Tuning a nanobody against a putative pre-16S rRNA nuclease

The surface this nanobody covers combines a strand edge, neighbouring helices and loops, and a mix of charged and hydrophobic side chains. It belongs to a putative pre-16S rRNA nuclease from an Acidimicrobiales bacterium. Every structure and binding effect described here is computed, not measured.

Target sequence: MEPSEQRAGDRFAGRGLGIDLGAVRIGVALCDSNGTLATPYQTVSRSGNPNLDHQRLRALVEECDAAFVVIGVPYSLASGEIGPAAHSTLDEIEQIRRSFGEHVDVHLQDERLTSVTAEQRLTEMGIKGKRRKQLVDQIAAAVILQTWIDGETSGGSGHAHALGKG

Starting nanobody: QVQLVESGGGLVQPGGRLRLSCAASGFGFYLERYQWYRQSPGTERELVAAIMSYGSSIDYGDSVKGRFTISRDNAKTTVYLEMNSLKPEDTATYYCSATLLGRDYWGRGTQVTVSS

Structure prediction before any mutation:
């Protein structure tokens, strides 16, 4: 009998998904409950119908038995203002959060630089052409998820409990 | 942008109960998490309870677990703290807090005093 998701020292209640809401494709990444590494998982092509796209994301959440998701937001911290692109993304995130139901924790992550990081990563790996296009969205999702995981390393205090943050 | 307004504080006898409310406005639907903190004079602010805006995760400070209950109503963008079996040690200013994209936003606080 393979052990279930229960392990000594697990950081999370279950697996997590990272989501990069691209205009043409949605990138998806995955991490295990130990919270060590986010890895590329899948790409969902935009269908033109947001409700259908969100149903596909829900299916992935259910397939992985994910306990949480982390969704990227193109938010500019330097300006302090939420621009039209960020407003549009936040509106879609609200729709997605409603579609997932109340049992899946939904976190947000600033993604302004994640595509740059993903492109740099693909260049370092020597990946180009159509394989690069196929992977970039998934790697961006993995960067989003990994950035969030790294911020949670201090026992859930990465955004709530650290001395001097509150 | 985000504005948090607490209400429901007051004076109550030991063993009594209170219900705190915190209404969020601005981008309240985008909030990731709500928290209640409290602080007495001369002490550091301490976490009382936290709840995800979407999801089932809830956390409580050790001193209030079993006595306090956090809940939310997303349709009203409001978070609640039901405080039961109140003790003099619960006397503090209670602050509502919310998180969006790594930033914490704070209310002005509401006073809770537990005294005979």
């Amino acid at each position: 009998m393979e052990p279930s998701e229960q392990r000594a020292g697990d950081r999370f209640a279950g697996r997590g998904l990272g989501i990069d809401l691209g205009a043409v494709r949605i990138g998806v990444a995955l991490c295990d409950s130990n919270g060590t590494l986010a890895t590329p998982y899948q790409t969902v092509s935009r269908s033109g119908n947001p409700n259908l796209d969100h149903q596909r994301l829900r299916a992935l959440v259910e397939e992985c038995d994910a306990a949480f998701v982390v969704i990227g937001v193109p938010y500019s911290l330097a300006s302090g203002e939420i621009g039209p692109a960020a407003h549009s993304t936040l509106d879609e995130i609200e729709q997605i959060r409603r579609s997932f139901g109340e049992h899946v924790d939904v976190h947000l992550q600033d993604e302004r630089l994640t595509s740059v990081t993903a492109e740099q990563r693909l260049t370092e790996m020597g990946i180009k052409g159509k394989r690069r296009k196929q992977l970039v969205d998934q790697i961006a999702a993995a960067v989003i998820l990994q950035t969030w995981i790294d911020g949670e390393t201090s026992g859930g205090s990465g955004h709530a409990h650290a001395l001097g943050k509150g | 942008q985000v504005q948090l307004v607490e209400s429901g504080g007051g004076l109550v006898q030991p063993g009594g109960r209170l219900r705190l409310s915190c209404a969020a406005s601005g981008f309240g639907f985008y909030l990731e998490r709500y928290q209640w903190y409290r602080q007495s004079p001369g002490t550091e602010r301490e976490l009382v309870a936290a709840i995800m805006s979407y999801g089932s995760s809830i956390d409580y400070g050790d001193s209030v677990k079993g006595r306090f209950t956090i809940s939310r109503d997303n349709a009203k963008t409001t978070v609640y703290l039901e405080m039961n079996s109140l003790k003099p040690e619960d006397t503090a200013t209670y602050y509502c807090s919310a998180t969006l994209l790594g930033r914490d936003y704070w209310g002005r606080g509401t006073q809770v005093t537990v005294s005979s």

Numbering runs sequentially along each chain, without an antibody scheme. Swaps are always in the nanobody, and each mutant is built on and compared with the working design, the best so far.

1. Problem: In CDR1, Phe29 hydrogen-bonds through its backbone to target Arg97; in CDR3, Gly102 has no steady contact. May I ask whether Phe29Arg/Gly102Arg reduces the predicted hold? Solution: No, the hold becomes firmer, and both swaps are kept. Arg29 retains the backbone bond and forms a salt bridge with target Asp91. Arg102 pairs with target Glu152, bonds to the Trp148 backbone and rests against Gly151. Matching these acidic helix residues with positive charges probably helps, though neither swap is isolated.

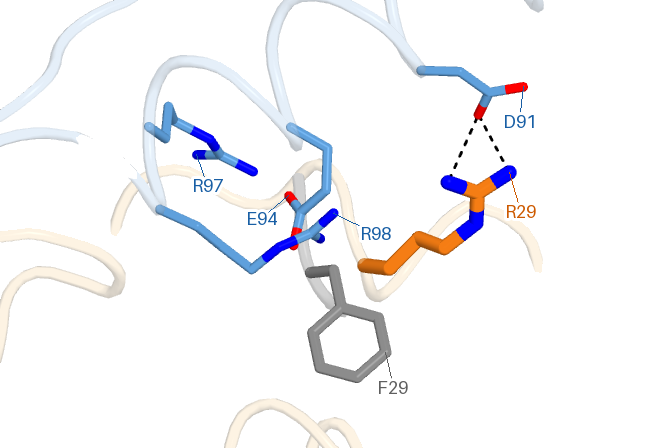
Phe29Arg near target Asp91, Glu94 and Arg97, with the old side chain gray, the new one orange and target residues blue. Only one of the repeated predictions is pictured each time, with dashes for its possible hydrogen bonds; a bond that most other predictions lack is treated as absent in the text.

2. Problem: Tyr30 in CDR1 lies against target Leu90 and hydrogen-bonds to Asp91, while Asp59 in CDR2 touches target Leu163. Hypothetically, would Tyr30Arg/Asp59Glu make predicted binding worse or better? Solution: Much worse. No reliable binding arrangement emerges. Arginine may cover the leucine less well than an aromatic ring does, but Glu59 could also contribute.

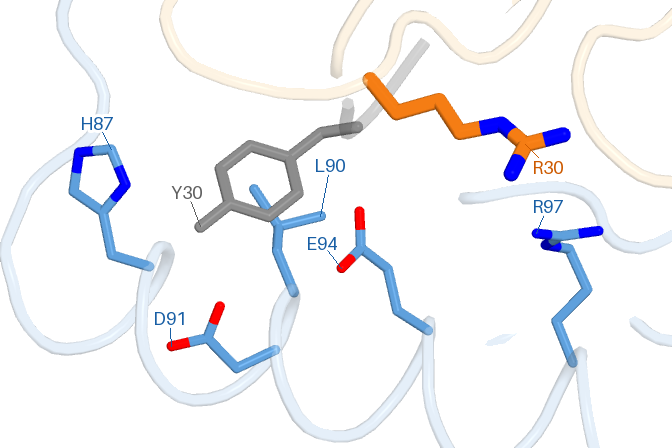
Tyr30Arg near target Leu90 and Asp91.

3. Problem: Besides Tyr30 on target Leu90 and Asp91, there is Tyr54 in CDR2, which hydrogen-bonds to target Glu94, lies against Arg97 and Arg98, and pairs backbones with Val106. Weaker or stronger in the model: Tyr30Ser/Tyr54Asn? Solution: Far weaker, with no dependable placement on the target. Small polar side chains probably cannot replace the surface that two rings cover.

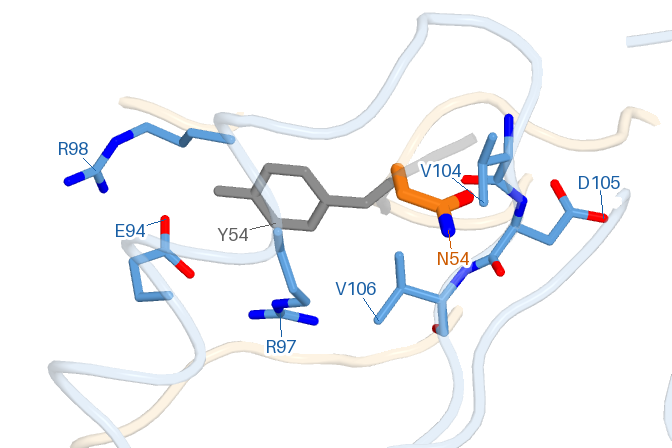
Tyr54Asn, overlaid on the earlier pose, near target Glu94, Arg97 and Val106.

4. Problem: Arg33 in CDR1 touches target Ala160, and Thr99 in CDR3 has no lasting partner. Is Arg33Val/Thr99Ala a predicted gain of affinity? Solution: No, affinity drops sharply. Both new residues meet target His159, and Val33 also reaches Leu163. However, the nanobody shifts and its Arg102 loses the bond to target Trp148. The added nonpolar contacts seem not to repay the disturbance.

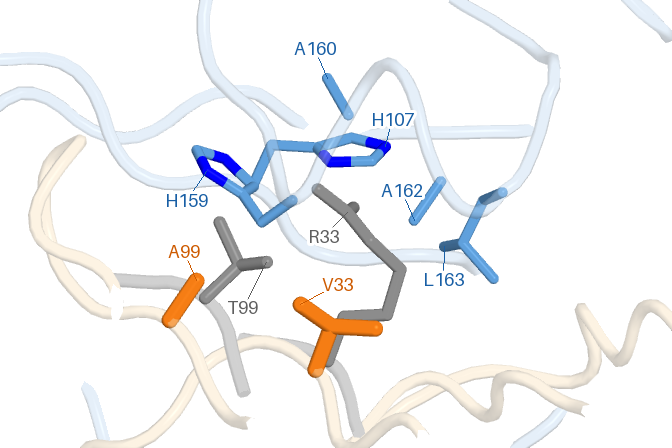
Arg33Val/Thr99Ala near target His159, Ala160 and Leu163.

5. Problem: Ser53 in CDR2 has no steady contact, and Asp104 in CDR3 only grazes target Ala162. Is Ser53Thr/Asp104Leu predicted to bind worse than the working design? Solution: No, it is better, and both swaps carry forward. Thr53 brushes target Arg97, Leu104 has no steady partner, and the pose shifts, with Tyr30 losing its bond to target Asp91. These contacts do not explain the gain.

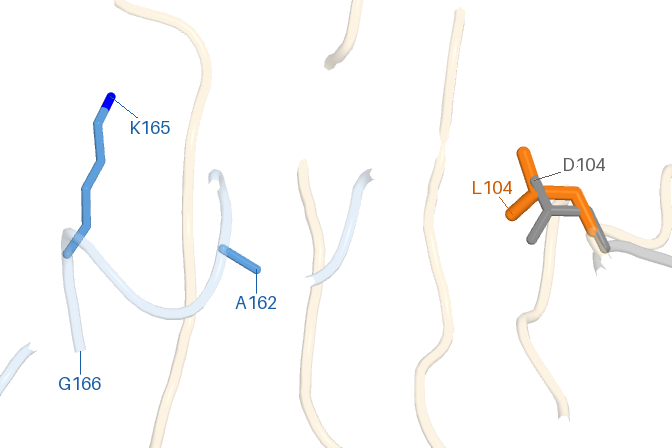
Asp104Leu near target Ala162, Lys165 and Gly166.

6. Problem: Tyr54 still hydrogen-bonds to target Glu94 and lies against Arg97 and Val106. Is predicted binding lost with Tyr54Phe? Solution: Yes, it declines steeply. Phenylalanine keeps the ring contacts and the backbone pairing with Val106, but cannot bond to Glu94. Since only the hydroxyl is removed, that hydrogen bond is very likely important.

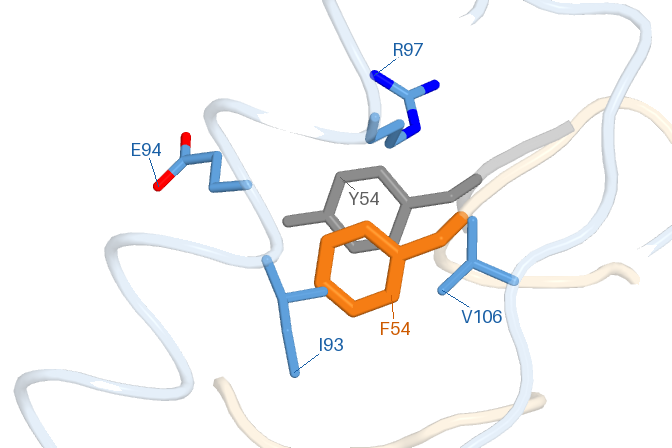
Tyr54Phe near target Glu94, Arg97 and Val106.

7. Problem: Arg29 now only skims target Asp91 and Glu94, and Asp59 skims target His161, Ala162 and Lys165. If you don't mind my asking, does Arg29Met/Asp59Ser loosen the modelled hold? Solution: Yes, the hold is reduced. Met29 makes a backbone bond to target Arg97, while Ser59 has no steady contact. A new salt bridge from framework Arg72 to target Glu102 does not rescue the mutant. Each swap removes a charge near opposite charges, so even loose attractions may count.

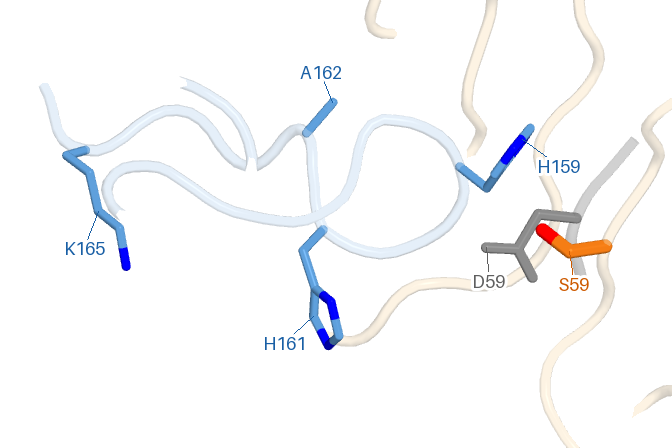
Asp59Ser near target His161, Ala162 and Lys165.

8. Problem: Phe27 in CDR1 rests on target Ile82, while Arg33 bonds to the target Gly158 backbone and touches His159. Would Phe27Val/Arg33Tyr make computed binding worse or better? Solution: Considerably worse. Val27 still meets Ile82, and Tyr33 bonds to target His107 and contacts His159 and Leu163. Despite other new contacts, Ser57 loses its backbone bond to target Asp105, and Arg102 its bond to Trp148. Those losses may outweigh the gains.

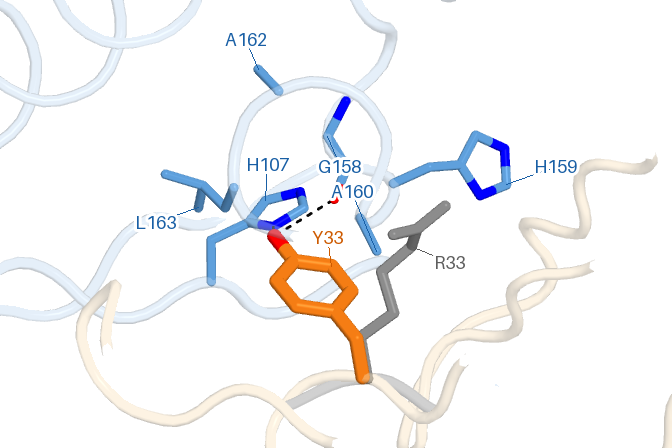
Arg33Tyr near target His107, His159 and Leu163.

9. Problem: Glu32 in CDR1 lies against target Leu108 and hydrogen-bonds to its backbone; Leu100 in CDR3 lightly touches target Leu77 and Leu108. Weaker or stronger, by prediction: Glu32Ser/Leu100Ile? Solution: Much weaker, and the complex has no trustworthy pose. Serine is probably too short to reach the strand, although isoleucine's different branching may also disturb CDR3.

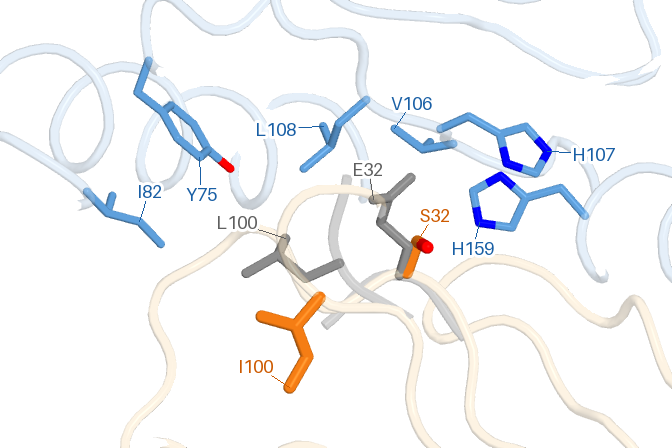
Glu32Ser/Leu100Ile, overlaid on the earlier pose, near target His107 and Leu108.

10. Problem: Ser56 in CDR2 makes backbone hydrogen bonds to target Glu102 and Asp105. Is Ser56Pro expected to gain affinity? Solution: Yes, affinity improves, and this becomes the working design. Proline gives up those bonds but nestles against target His103, Val104 and Asp105. Arg72 gains a salt bridge to target Glu102, and Arg102 a bond to the target Gly151 backbone. The rigid ring plausibly holds CDR2 in a shape that fits.

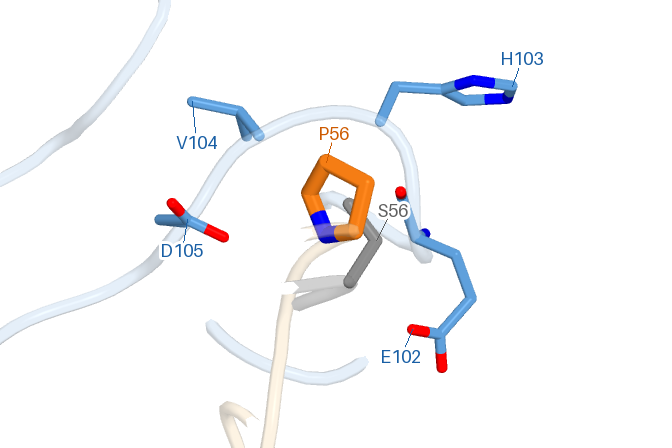
Ser56Pro near target Glu102, His103, Val104 and Asp105.

11. Problem: Arg103 in CDR3 makes only glancing contact with target Ala78. Is Arg103Lys a worse binder in the model than the working design? Solution: No, it is about equivalent, and arginine stays. Lysine keeps the charge and the same faint contact, so little seems to depend on arginine's particular shape.

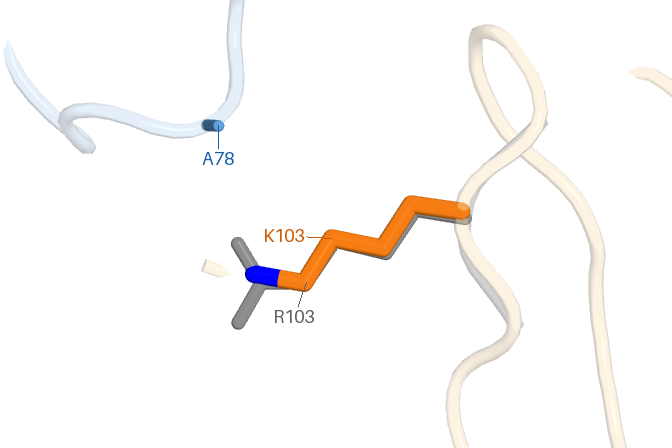
Arg103Lys near target Ala78.

12. Problem: In CDR2, Gly55 bonds through its backbone to target Glu102, and Ser57 bonds to target Asp105 through both backbone and side chain. Is computed binding lost with Gly55Lys/Ser57Asn? Solution: Yes, it falls heavily, leaving no convincing pose. The turn may need glycine's flexibility, serine's small hydroxyl group, or both.

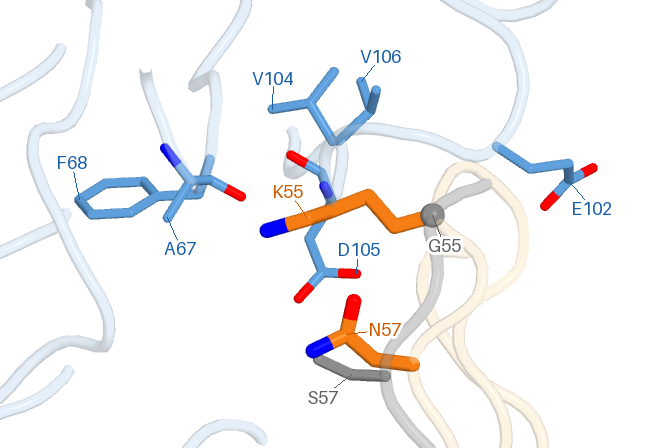
Gly55Lys/Ser57Asn, overlaid on the earlier pose, near target Glu102 and Asp105.

13. Problem: Met52 in CDR2 lies across target Asp105 and His107. Might I ask whether Met52Arg reduces the predicted hold? Solution: Yes, greatly, and the nanobody can no longer be placed with confidence. Although an aspartate is nearby, this spot probably suits a flexible nonpolar chain better than a bulky charged one.

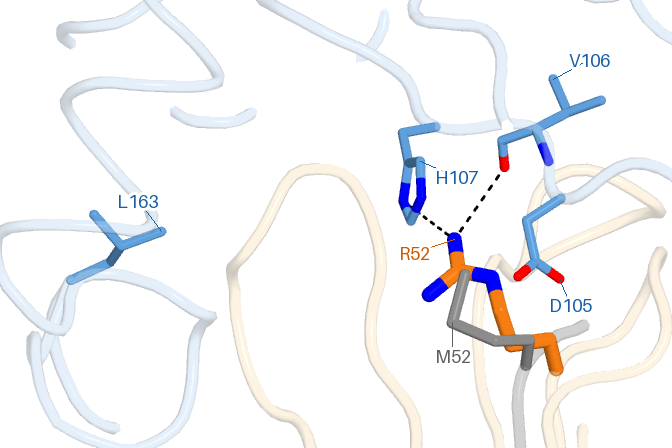
Met52Arg near target Asp105 and His107.

14. Problem: Arg33 now merely brushes target Gly158, His159 and Ala162. Would Arg33Lys make modelled binding worse or better? Solution: Neither, roughly, so arginine remains. Lys33 has no steady contact, suggesting that direct contact here matters little. A positive charge may still be useful, but the valine and tyrosine mutants each carried a second swap, leaving that unsettled.

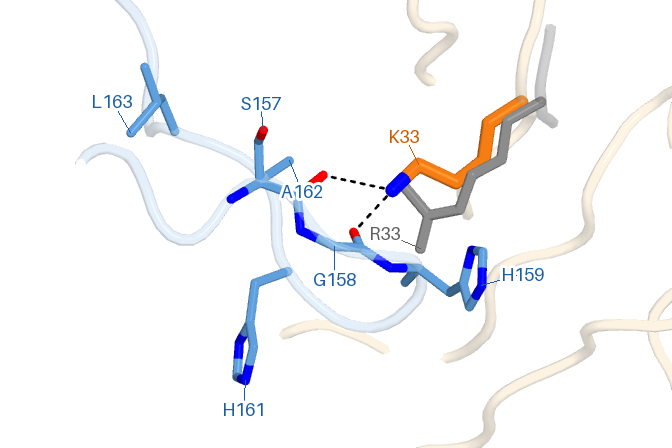
Arg33Lys near target Gly158, His159 and Ala162.

15. Problem: Phe27 rests on target Gly80 and Ile82, and Leu101 in CDR3 sits against target Leu77, Leu108 and Gln109. Weaker or stronger, as computed: Phe27Leu/Leu101Tyr? Solution: Weaker by a wide margin. Leu27 retains only Ile82. Tyr101 keeps Gln109, reaches target Val73 and bonds to Asp110, but leaves both leucines. Pro56 also loses contact with target Asp105, and Arg102 its bond to Gly151. Poorer hydrophobic fit at either swapped position could be responsible.

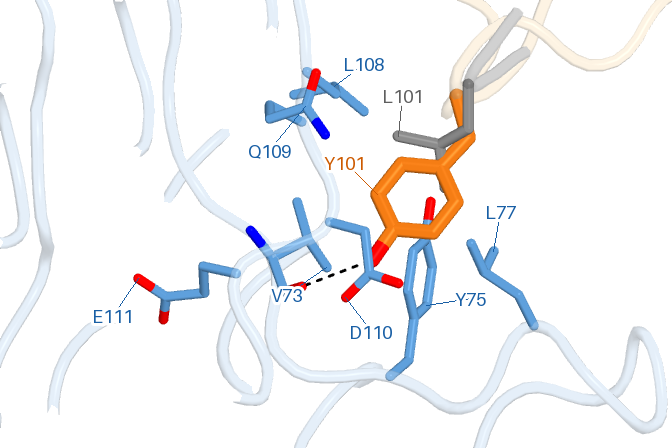
Leu101Tyr near target Leu77, Leu108, Gln109 and Asp110.

The best design overall carries Phe29Arg/Ser53Thr/Ser56Pro/Gly102Arg/Asp104Leu. It is predicted to bind far better than the start, with a confidently modelled interface.

Final nanobody: QVQLVESGGGLVQPGGRLRLSCAASGFGRYLERYQWYRQSPGTERELVAAIMTYGPSIDYGDSVKGRFTISRDNAKTTVYLEMNSLKPEDTATYYCSATLLRRLYWGRGTQVTVSS

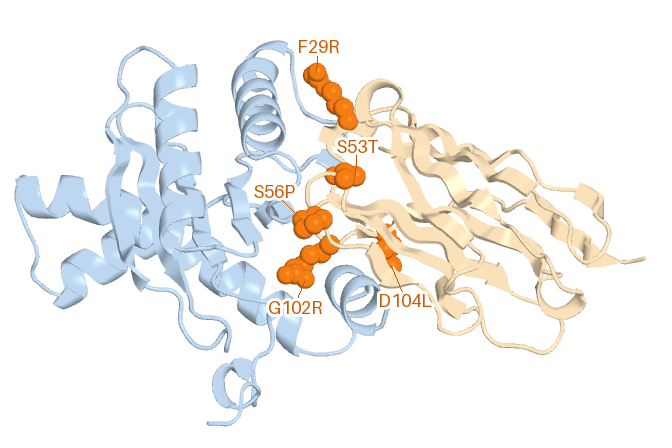
The final complex, with the target pale blue, the nanobody pale orange and side chains that differ from the start as orange spheres.

The predictions favor a CDR2 fitted closely to the target's strand edge and adjoining helix and loop. They call for tyrosine at nanobody position 54, with its hydroxyl on target Glu94, nonpolar Met52 over target Asp105 and His107, and proline at 56. Paired swaps more tentatively support small Gly55 and Ser57, aromatic Phe27 and Tyr30 on target Ile82 and Leu90, Glu32 reaching the target Leu108 backbone, hydrophobic Leu101 by target Leu77 and Leu108, and Arg102 facing target Glu152. Nanobody positions 33 and 103 accept either arginine or lysine.

The predictions disfavor removing the Tyr54 hydroxyl, putting arginine at 52 and, less certainly, enlarging the CDR2 turn residues 55 and 57 or trading established contacts for new ones.